The target is an SCP2 domain-containing protein from Chloroflexota.

Target sequence: MPTFETAEDMQDVLRAMAELIQADAALLQASKGKNLTISYEFPDLDVFFYTNFLDGSVEAGLDEWEDADIQLTMDSDIFDGMFTGRVNAAKAAMKGELAFSGNVASAMRLQGLMDDFKRLYLQAKG

Starting nanobody, numbered sequentially rather than by an antibody scheme: QVQLVESGGGLVQAGGSLRLSCAASGFTNIILNMAWYRQAPGKEREWVAAIRVKNDHTRYADSVKGRFTISRDNAKNTVYLQMNSLKPEDTAVYYCNVLEKSASSLFEYYWGQGTQVTVSA

Backbone model:
């Protein structure tokens, strides 16, 4: 079974995750010294998500892709897998299940934030 | 037999303009993004601009915002990069890039051969 049956199912989870991201003290601390914008596209459901790191704050929401430094593209089940620990991001990229465009070198700056994102995603799923 | 063919590179003085073109052919699956990257000698390839095929939404690296414009011709499957107010730092080989989604829900990048842009002081 797919992780999300409808766009609304995924959007409900992402909306909850966005609220958690914007309020999380550990993630806000980890964002210091970062000025990086990231957009996500999930073509299987036509859903969008973004997280923007703005030197001590994080913005997140469901707006369609805008002027971001990095775009990540994957189907929704791959996103769920990565942020629940079921899917390794490097392996997914090698297989072609994850693609990205934009300033790829900046994506390496996110490595230290992945545990916080996984934690908040699991909270958002409930 | 996917092909990406860049053209429009050349030598130009600082402050000048160039327009790059990339004709995409042979794609049988969905094209999601078309983009431009560049690589200067001794440096890593860096992203410059992208356009989302579905809605023509554009994105730019900070170093080129306000000077470069990405656009495309829907009928010809061609992407353009209008480069204005060129600086010596823009000297690089410019590559066309296409992101395709296959029927198996796999994503694949395709790259052109590149076109040289040289900006003299």
């Amino acid at each position: 079974m797919p992780t999300f049956e409808t766009a609304e199912d995924m959007q409900d989870v992402l909306r909850a995750m966005a609220e958690l991201i914007q309020a999380d003290a550990a993630l806000l601390q980890a964002s210091k010294g970062k000025n990086l914008t990231i957009s996500y596209e999930f073509p299987d459901l036509d859903v969008f998500f973004y997280t923007n790191f703005l030197d001590g704050s994080v913005e997140a929401g469901l707006d369609e892709w805008e002027d971001a430094d990095i775009q990540l593209t994957m189907d929704s089940d791959i996103f769920d897998g990565m942020f629940t620990g079921r899917v390794n991001a490097a392996k997914a990229a090698m297989k072609g299940e994850l693609a990205f465009s934009g300033n790829v070198a900046s994506a390496m700056r996110l490595q230290g934030l992945m545990d916080d994102f996984k934690r908040l995603y699991l909270q958002a799923k409930g | 037999q996917v092909q990406l063919v860049e053209s429009g590179g050349g030598l130009v003085q600082a402050g000048g303009s160039l327009r790059l073109s990339c004709a995409a052919s042979g794609f049988t699956n969905i094209i999601l993004n078309m983009a431009w990257y560049r690589q200067a000698p001794g440096k890593e390839r860096e992203w410059v601009a992208a356009i989302r095929v579905k809605n023509d939404h554009t994105r730019y690296a900070d170093s080129v915002k306000g000077r470069f414009t990405i656009s495309r011709d829907n009928a010809k499957n061609t992407v353009y990069l209008q480069m204005n107010s060129l600086k010596p730092e823009d000297t690089a080989v410019y590559y066309c890039n296409v992101l395709e989604k296959s029927a198996s829900s796999l994503f694949e990048y395709y790259w052109g051969q590149g076109t040289q842009v040289t900006v003299s002081a």

Every structure and change in binding described here is computed, not measured.

The first variant is A50S+Y109L. The binder's A50, in CDR2, has no stable contact, while Y109, in CDR3, lies against target A99 and hydrogen-bonds to the F100 backbone. The variant is predicted to bind about as favorably as the starting design, which remains the baseline. S50 gains a hydrogen bond to target S101, but L109 loses hold of A99 and F100, and binder S105 releases target D75. Gain and losses may cancel.

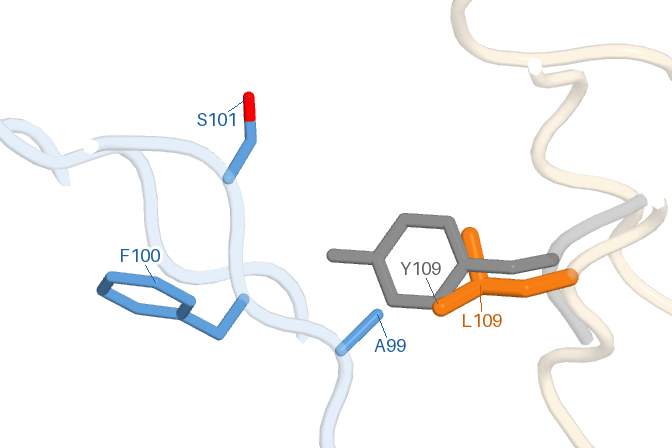
Y109L beside target A99, F100 and S101, with the old side chain gray, the new one orange and target residues blue. In every panel, a dashed line is a polar contact in that particular model; the text counts only contacts that most of the models share.

S105G+Y109F removes two hydroxyls from CDR3, where S105 bonds to target D75 and Y109 meets A99 and F100. The pair improves predicted binding and becomes the baseline. G105 only grazes target D75 and G96, while F109 rests on A99 and F100. This nonpolar patch may value ring packing over a hydrogen bond, though either edit could be responsible.

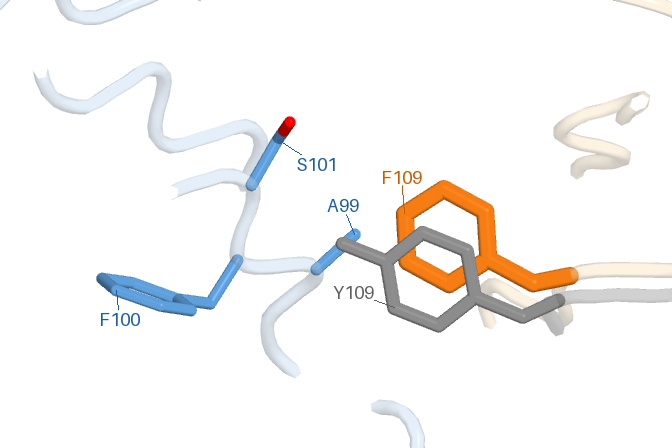
Y109F beside target A99, F100 and S101.

L32P+T58I changes a CDR1 leucine lying against target P43 and a CDR2 threonine that brushes E66. The variant's predicted affinity sinks far below the baseline, and no reliable binding arrangement emerges. Proline restricts the backbone and may distort CDR1, but T58I could also contribute.

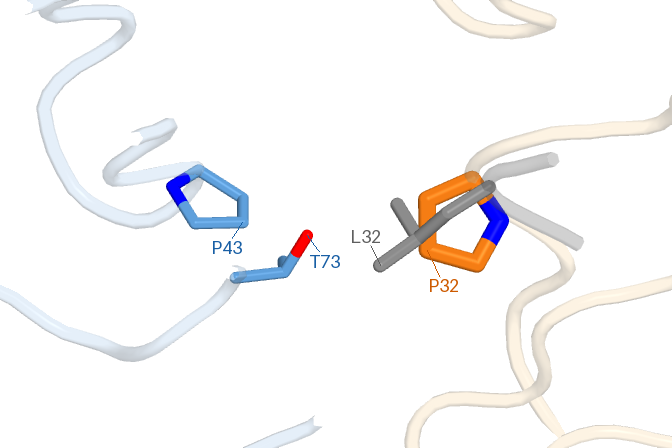
L32P near target P43 and T73.

N55D+F109Y alters CDR2's N55, which has no lasting contact in this baseline, and restores tyrosine where F109 covers target A99 and F100. The modelled complex is less favorable than the baseline. Y109 regains its bond to the F100 backbone, while D55 puts a negative charge near target E64. Repulsion is a plausible cost, although the tyrosine may share the blame.

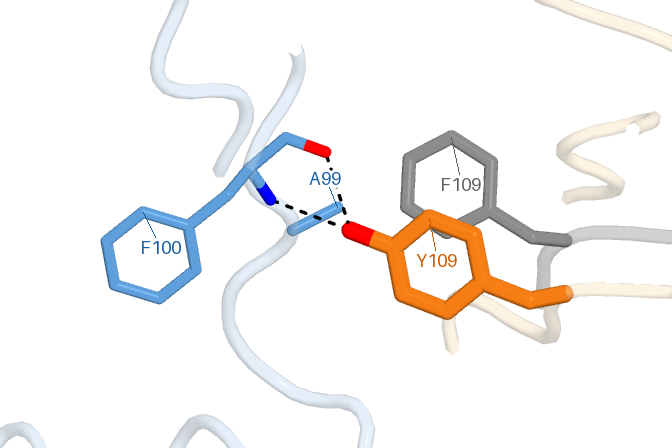
F109Y beside target A99 and F100.

L99P+F107E edits CDR3. Binder L99 touches target T73 and A99; F107 nestles among P43, T73, M74, E97 and A99, with a backbone hydrogen bond to G96. The edits greatly weaken predicted binding, leaving no trustworthy placement on the target. Burying a charge in place of the ring is probably costly, and proline may bend the loop's base.

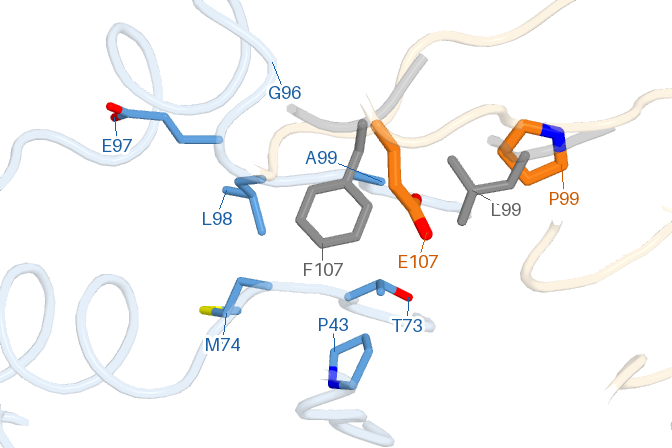
F107E and L99P laid onto the earlier design's pose, with target P43, T73, M74 and G96 through A99.

R59N+F107L shortens a CDR2 arginine that leans on target E66 and bonds to Q71, and replaces the ring beside P43 and M74 with leucine. Computed affinity falls far below the baseline, with no convincing complex. Hydrophobicity alone may be insufficient at binder position 107, and asparagine lacks arginine's reach.

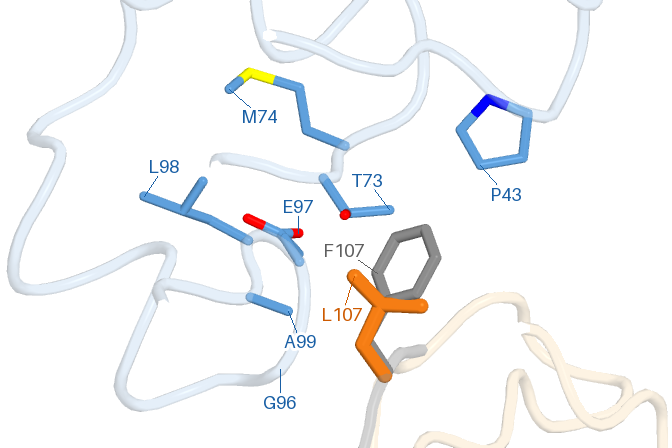
F107L laid onto the earlier design's pose, with target P43, T73, M74 and G96 through A99.

L106E+F107L pairs that ring replacement with an edit to its CDR3 neighbor L106, which rests on target G96 and E97. In the modelled complex, the variant binds far less favorably than the baseline, and its position is uncertain. A glutamate near target E97 could add repulsion to any packing lost with the ring.

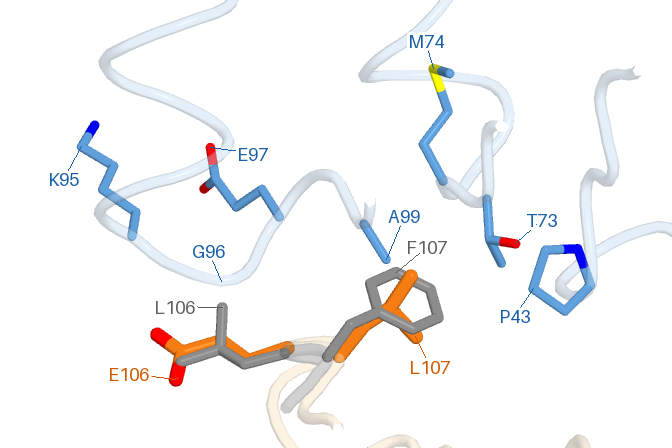
F107L and L106E among target P43, T73, M74, K95, G96, E97 and A99.

F107L+F109W shrinks the binder's side chain at target T73 and M74 and enlarges the one over A99 and F100. This sharply weakens predicted binding, and no dependable structure results. Extra bulk at 109 apparently cannot substitute for the ring at 107, and may itself fit poorly.

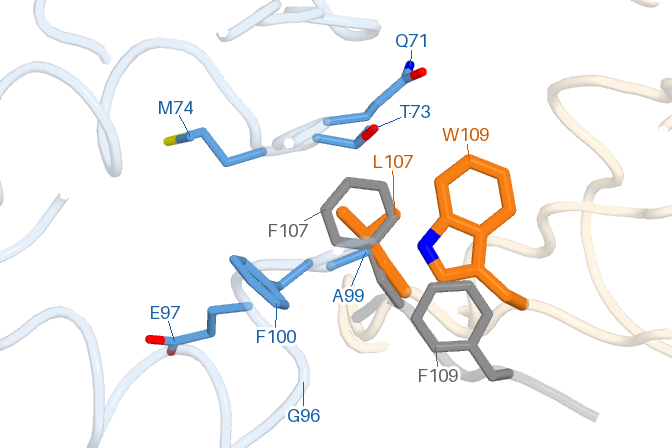
F107L and F109W among target Q71, T73, M74, G96, E97, A99 and F100.

R52D+L99M reverses the charge of a CDR2 arginine that forms salt bridges with target E41 and E64 and lies against F48. It also changes the leucine on target T73 and A99. Expected affinity drops far below the baseline, without a credible docked arrangement. An aspartate facing two glutamates is the likeliest cause, though the methionine's effect is unresolved.

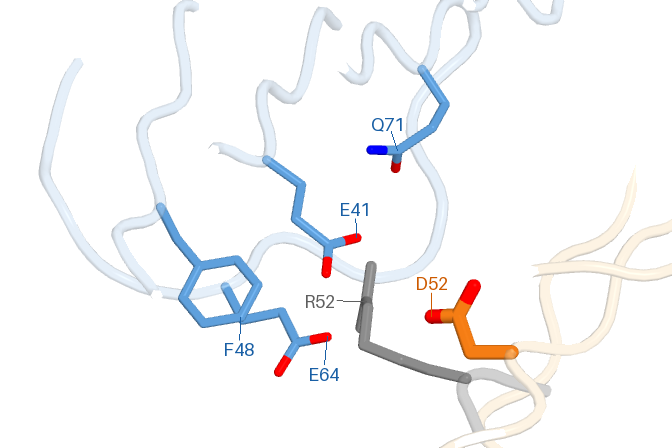
R52D near target E41, F48, E64 and Q71.

N55R+H57N edits CDR2, where N55 lacks a stable partner and H57 hydrogen-bonds to target E64. The variant is predicted to bind far more favorably than the baseline, and both edits are carried forward. R55 forms salt bridges with target D46 and E64 and lies against F48, while N57 keeps the E64 bond. Binder K54 gives up D46, and the backbone of binder Y60 gains a bond to target E66. Arginine's length and charge seem well suited to this acidic patch, though the asparagine may also help.

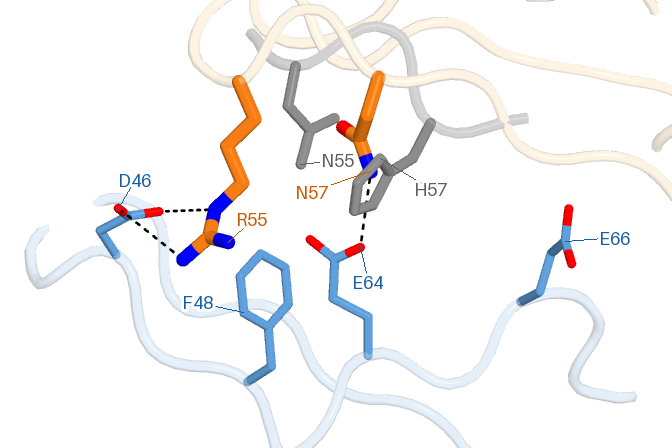
N55R and H57N near target D46, F48, E64 and E66.

D56N+N57H neutralizes a CDR2 aspartate with no lasting contact and restores histidine where N57 bonds to target E64. The pair weakens predicted binding. N56 remains unengaged and H57 still bonds to E64, but binder R59 switches from target Q71 to E64, and binder Y60 loses its E66 bond. The cost may lie in these neighbors.

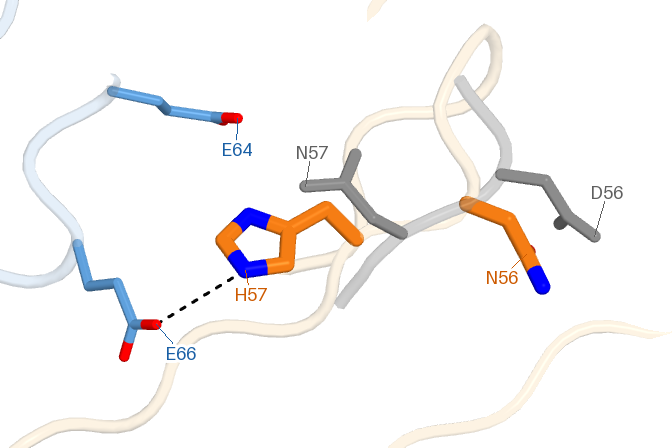
N57H and D56N near target E64 and E66.

N57H+A103P again replaces the asparagine bonded to target E64, now alongside a CDR3 alanine with no stable contact. Predicted affinity sinks below the baseline. H57 holds E64 and P103 finds no partner, while the same R59 switch and Y60 loss recur. The repetition suggests that the smaller asparagine better accommodates its neighbors, although neither variant tests it alone.

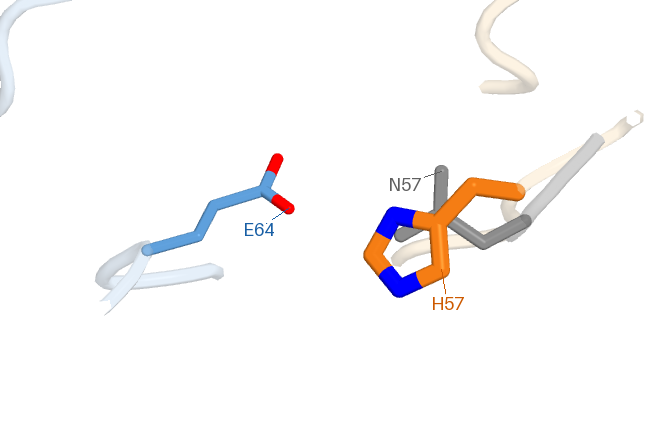
N57H beside target E64.

L99I+F109L changes the CDR3 leucine on target T73 and A99 and the phenylalanine on A99 and F100. The computed complex is far less favorable than the baseline. I99 retains only A99, L109 makes no lasting contact, and other binder contacts with target P43 and E66 disappear. Poorer packing along the strand may loosen the wider interface. Leucine at 109 is tolerated in place of tyrosine alongside A50S, so its cost may depend on context.

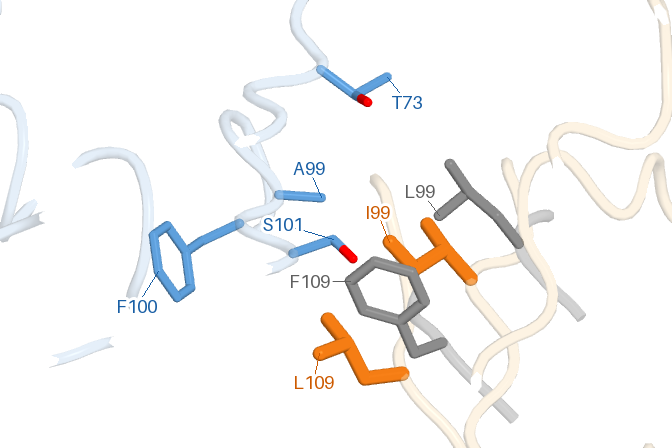
L99I and F109L near target T73, A99, F100 and S101.

R52K+F107L replaces the arginine bridging target E41 and E64 over F48, and the ring touching P43, T73, M74 and E97. The edits greatly weaken computed binding. K52 holds only E41. L107 keeps the backbone bond to target G96 and touches T73, L98 and A99, but misses P43, M74 and E97. Preserving charge and hydrophobicity seems insufficient without the original shapes.

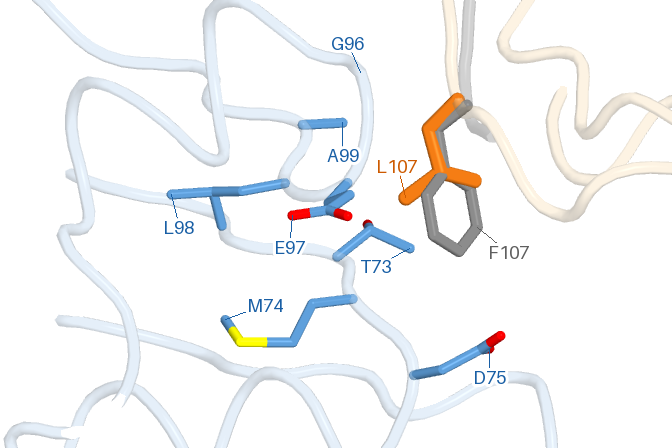
F107L among target T73, M74, D75 and G96 through A99.

N57I+K101S changes the CDR2 asparagine bonded to target E64 and a CDR3 lysine paired with D75. Predicted affinity falls far below the baseline. Neither new residue engages the target steadily, binder R55 leaves target F48, and framework bonds to target E66 and D67 vanish. Depriving two acidic residues of polar partners probably explains much of the loss.

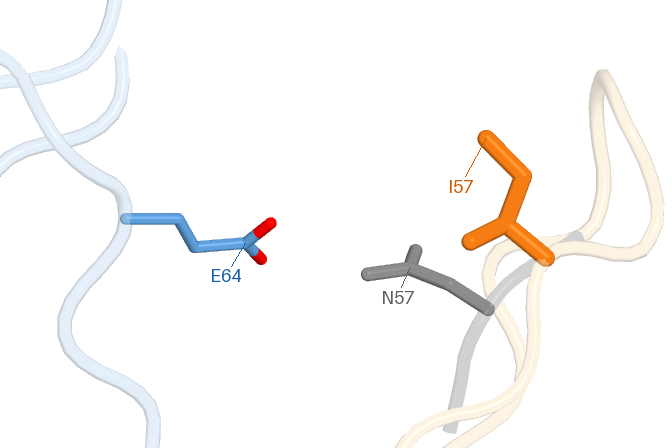
N57I beside target E64.

K54L+R59H edits CDR2, where K54 now has no stable contact and R59 touches target E66 and bonds to Q71. The variant is predicted to bind less favorably than the baseline. L54 stays unengaged; H59 touches target E64 and E66 and bonds to E64 instead of Q71. The shorter reach may matter, as may removing positive charge near an acidic surface.

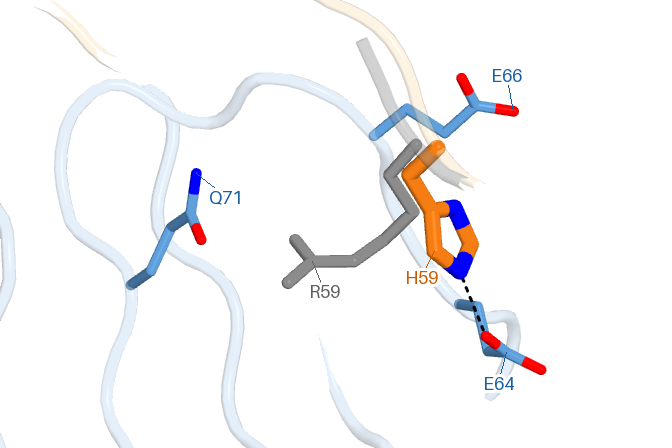
R59H near target E64, E66 and Q71.

R52T+R55K replaces both CDR2 arginines over target F48, which between them pair with E41, D46 and E64. The edits severely weaken predicted binding, and the binder shifts on the target. T52 merely touches E64, while K55 rests on F48 and E64 but pairs with D63. Binder K54 recovers target D46, apparently too little to replace the arginines' network.

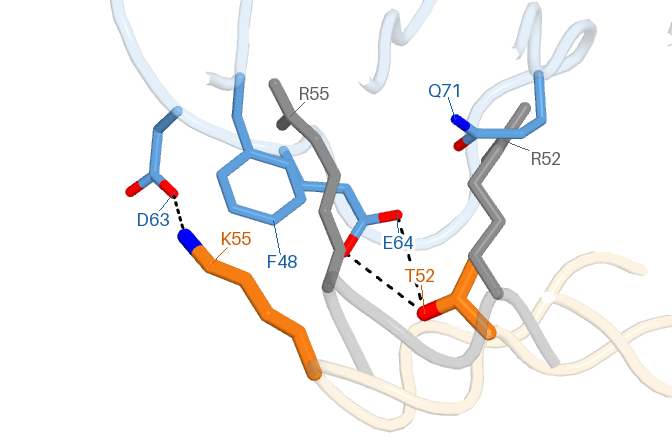
R55K and R52T, with the old binder laid onto the new pose, near target F48, D63, E64 and Q71.

The best design carries N55R+H57N+S105G+Y109F and is predicted to bind far better than the start, with a confidently modelled interface.

Final sequence: QVQLVESGGGLVQAGGSLRLSCAASGFTNIILNMAWYRQAPGKEREWVAAIRVKRDNTRYADSVKGRFTISRDNAKNTVYLQMNSLKPEDTAVYYCNVLEKSASGLFEFYWGQGTQVTVSA

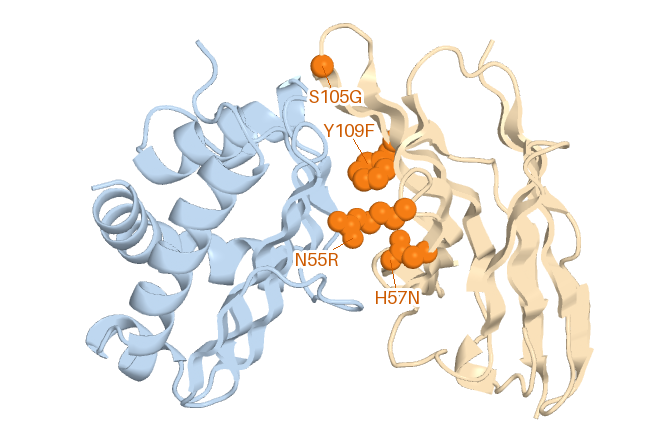
The final complex, with the target pale blue, the binder pale orange and side chains that differ from the start as orange spheres.

The predictions favor a positive, polar CDR2 against the target's acidic patch. Arginines at binder positions 52 and 55 span target E41, D46 and E64 while covering F48, asparagine at 57 bonds to E64, and arginine at 59 reaches Q71. In CDR3, they favor phenylalanines at 107 and 109 and leucines at 99 and 106, packed around target P43, T73, M74 and G96 through F100, with lysine at 101 for target D75. Binder position 105 can do without its hydrogen bond.

Because the edits come in pairs, these individual preferences are inferences. Taken together, the predictions argue against acidic side chains facing the target's carboxylates, prolines at binder positions 32 and 99, and exchanging the contacting arginines or phenylalanines for smaller residues, even chemically similar ones.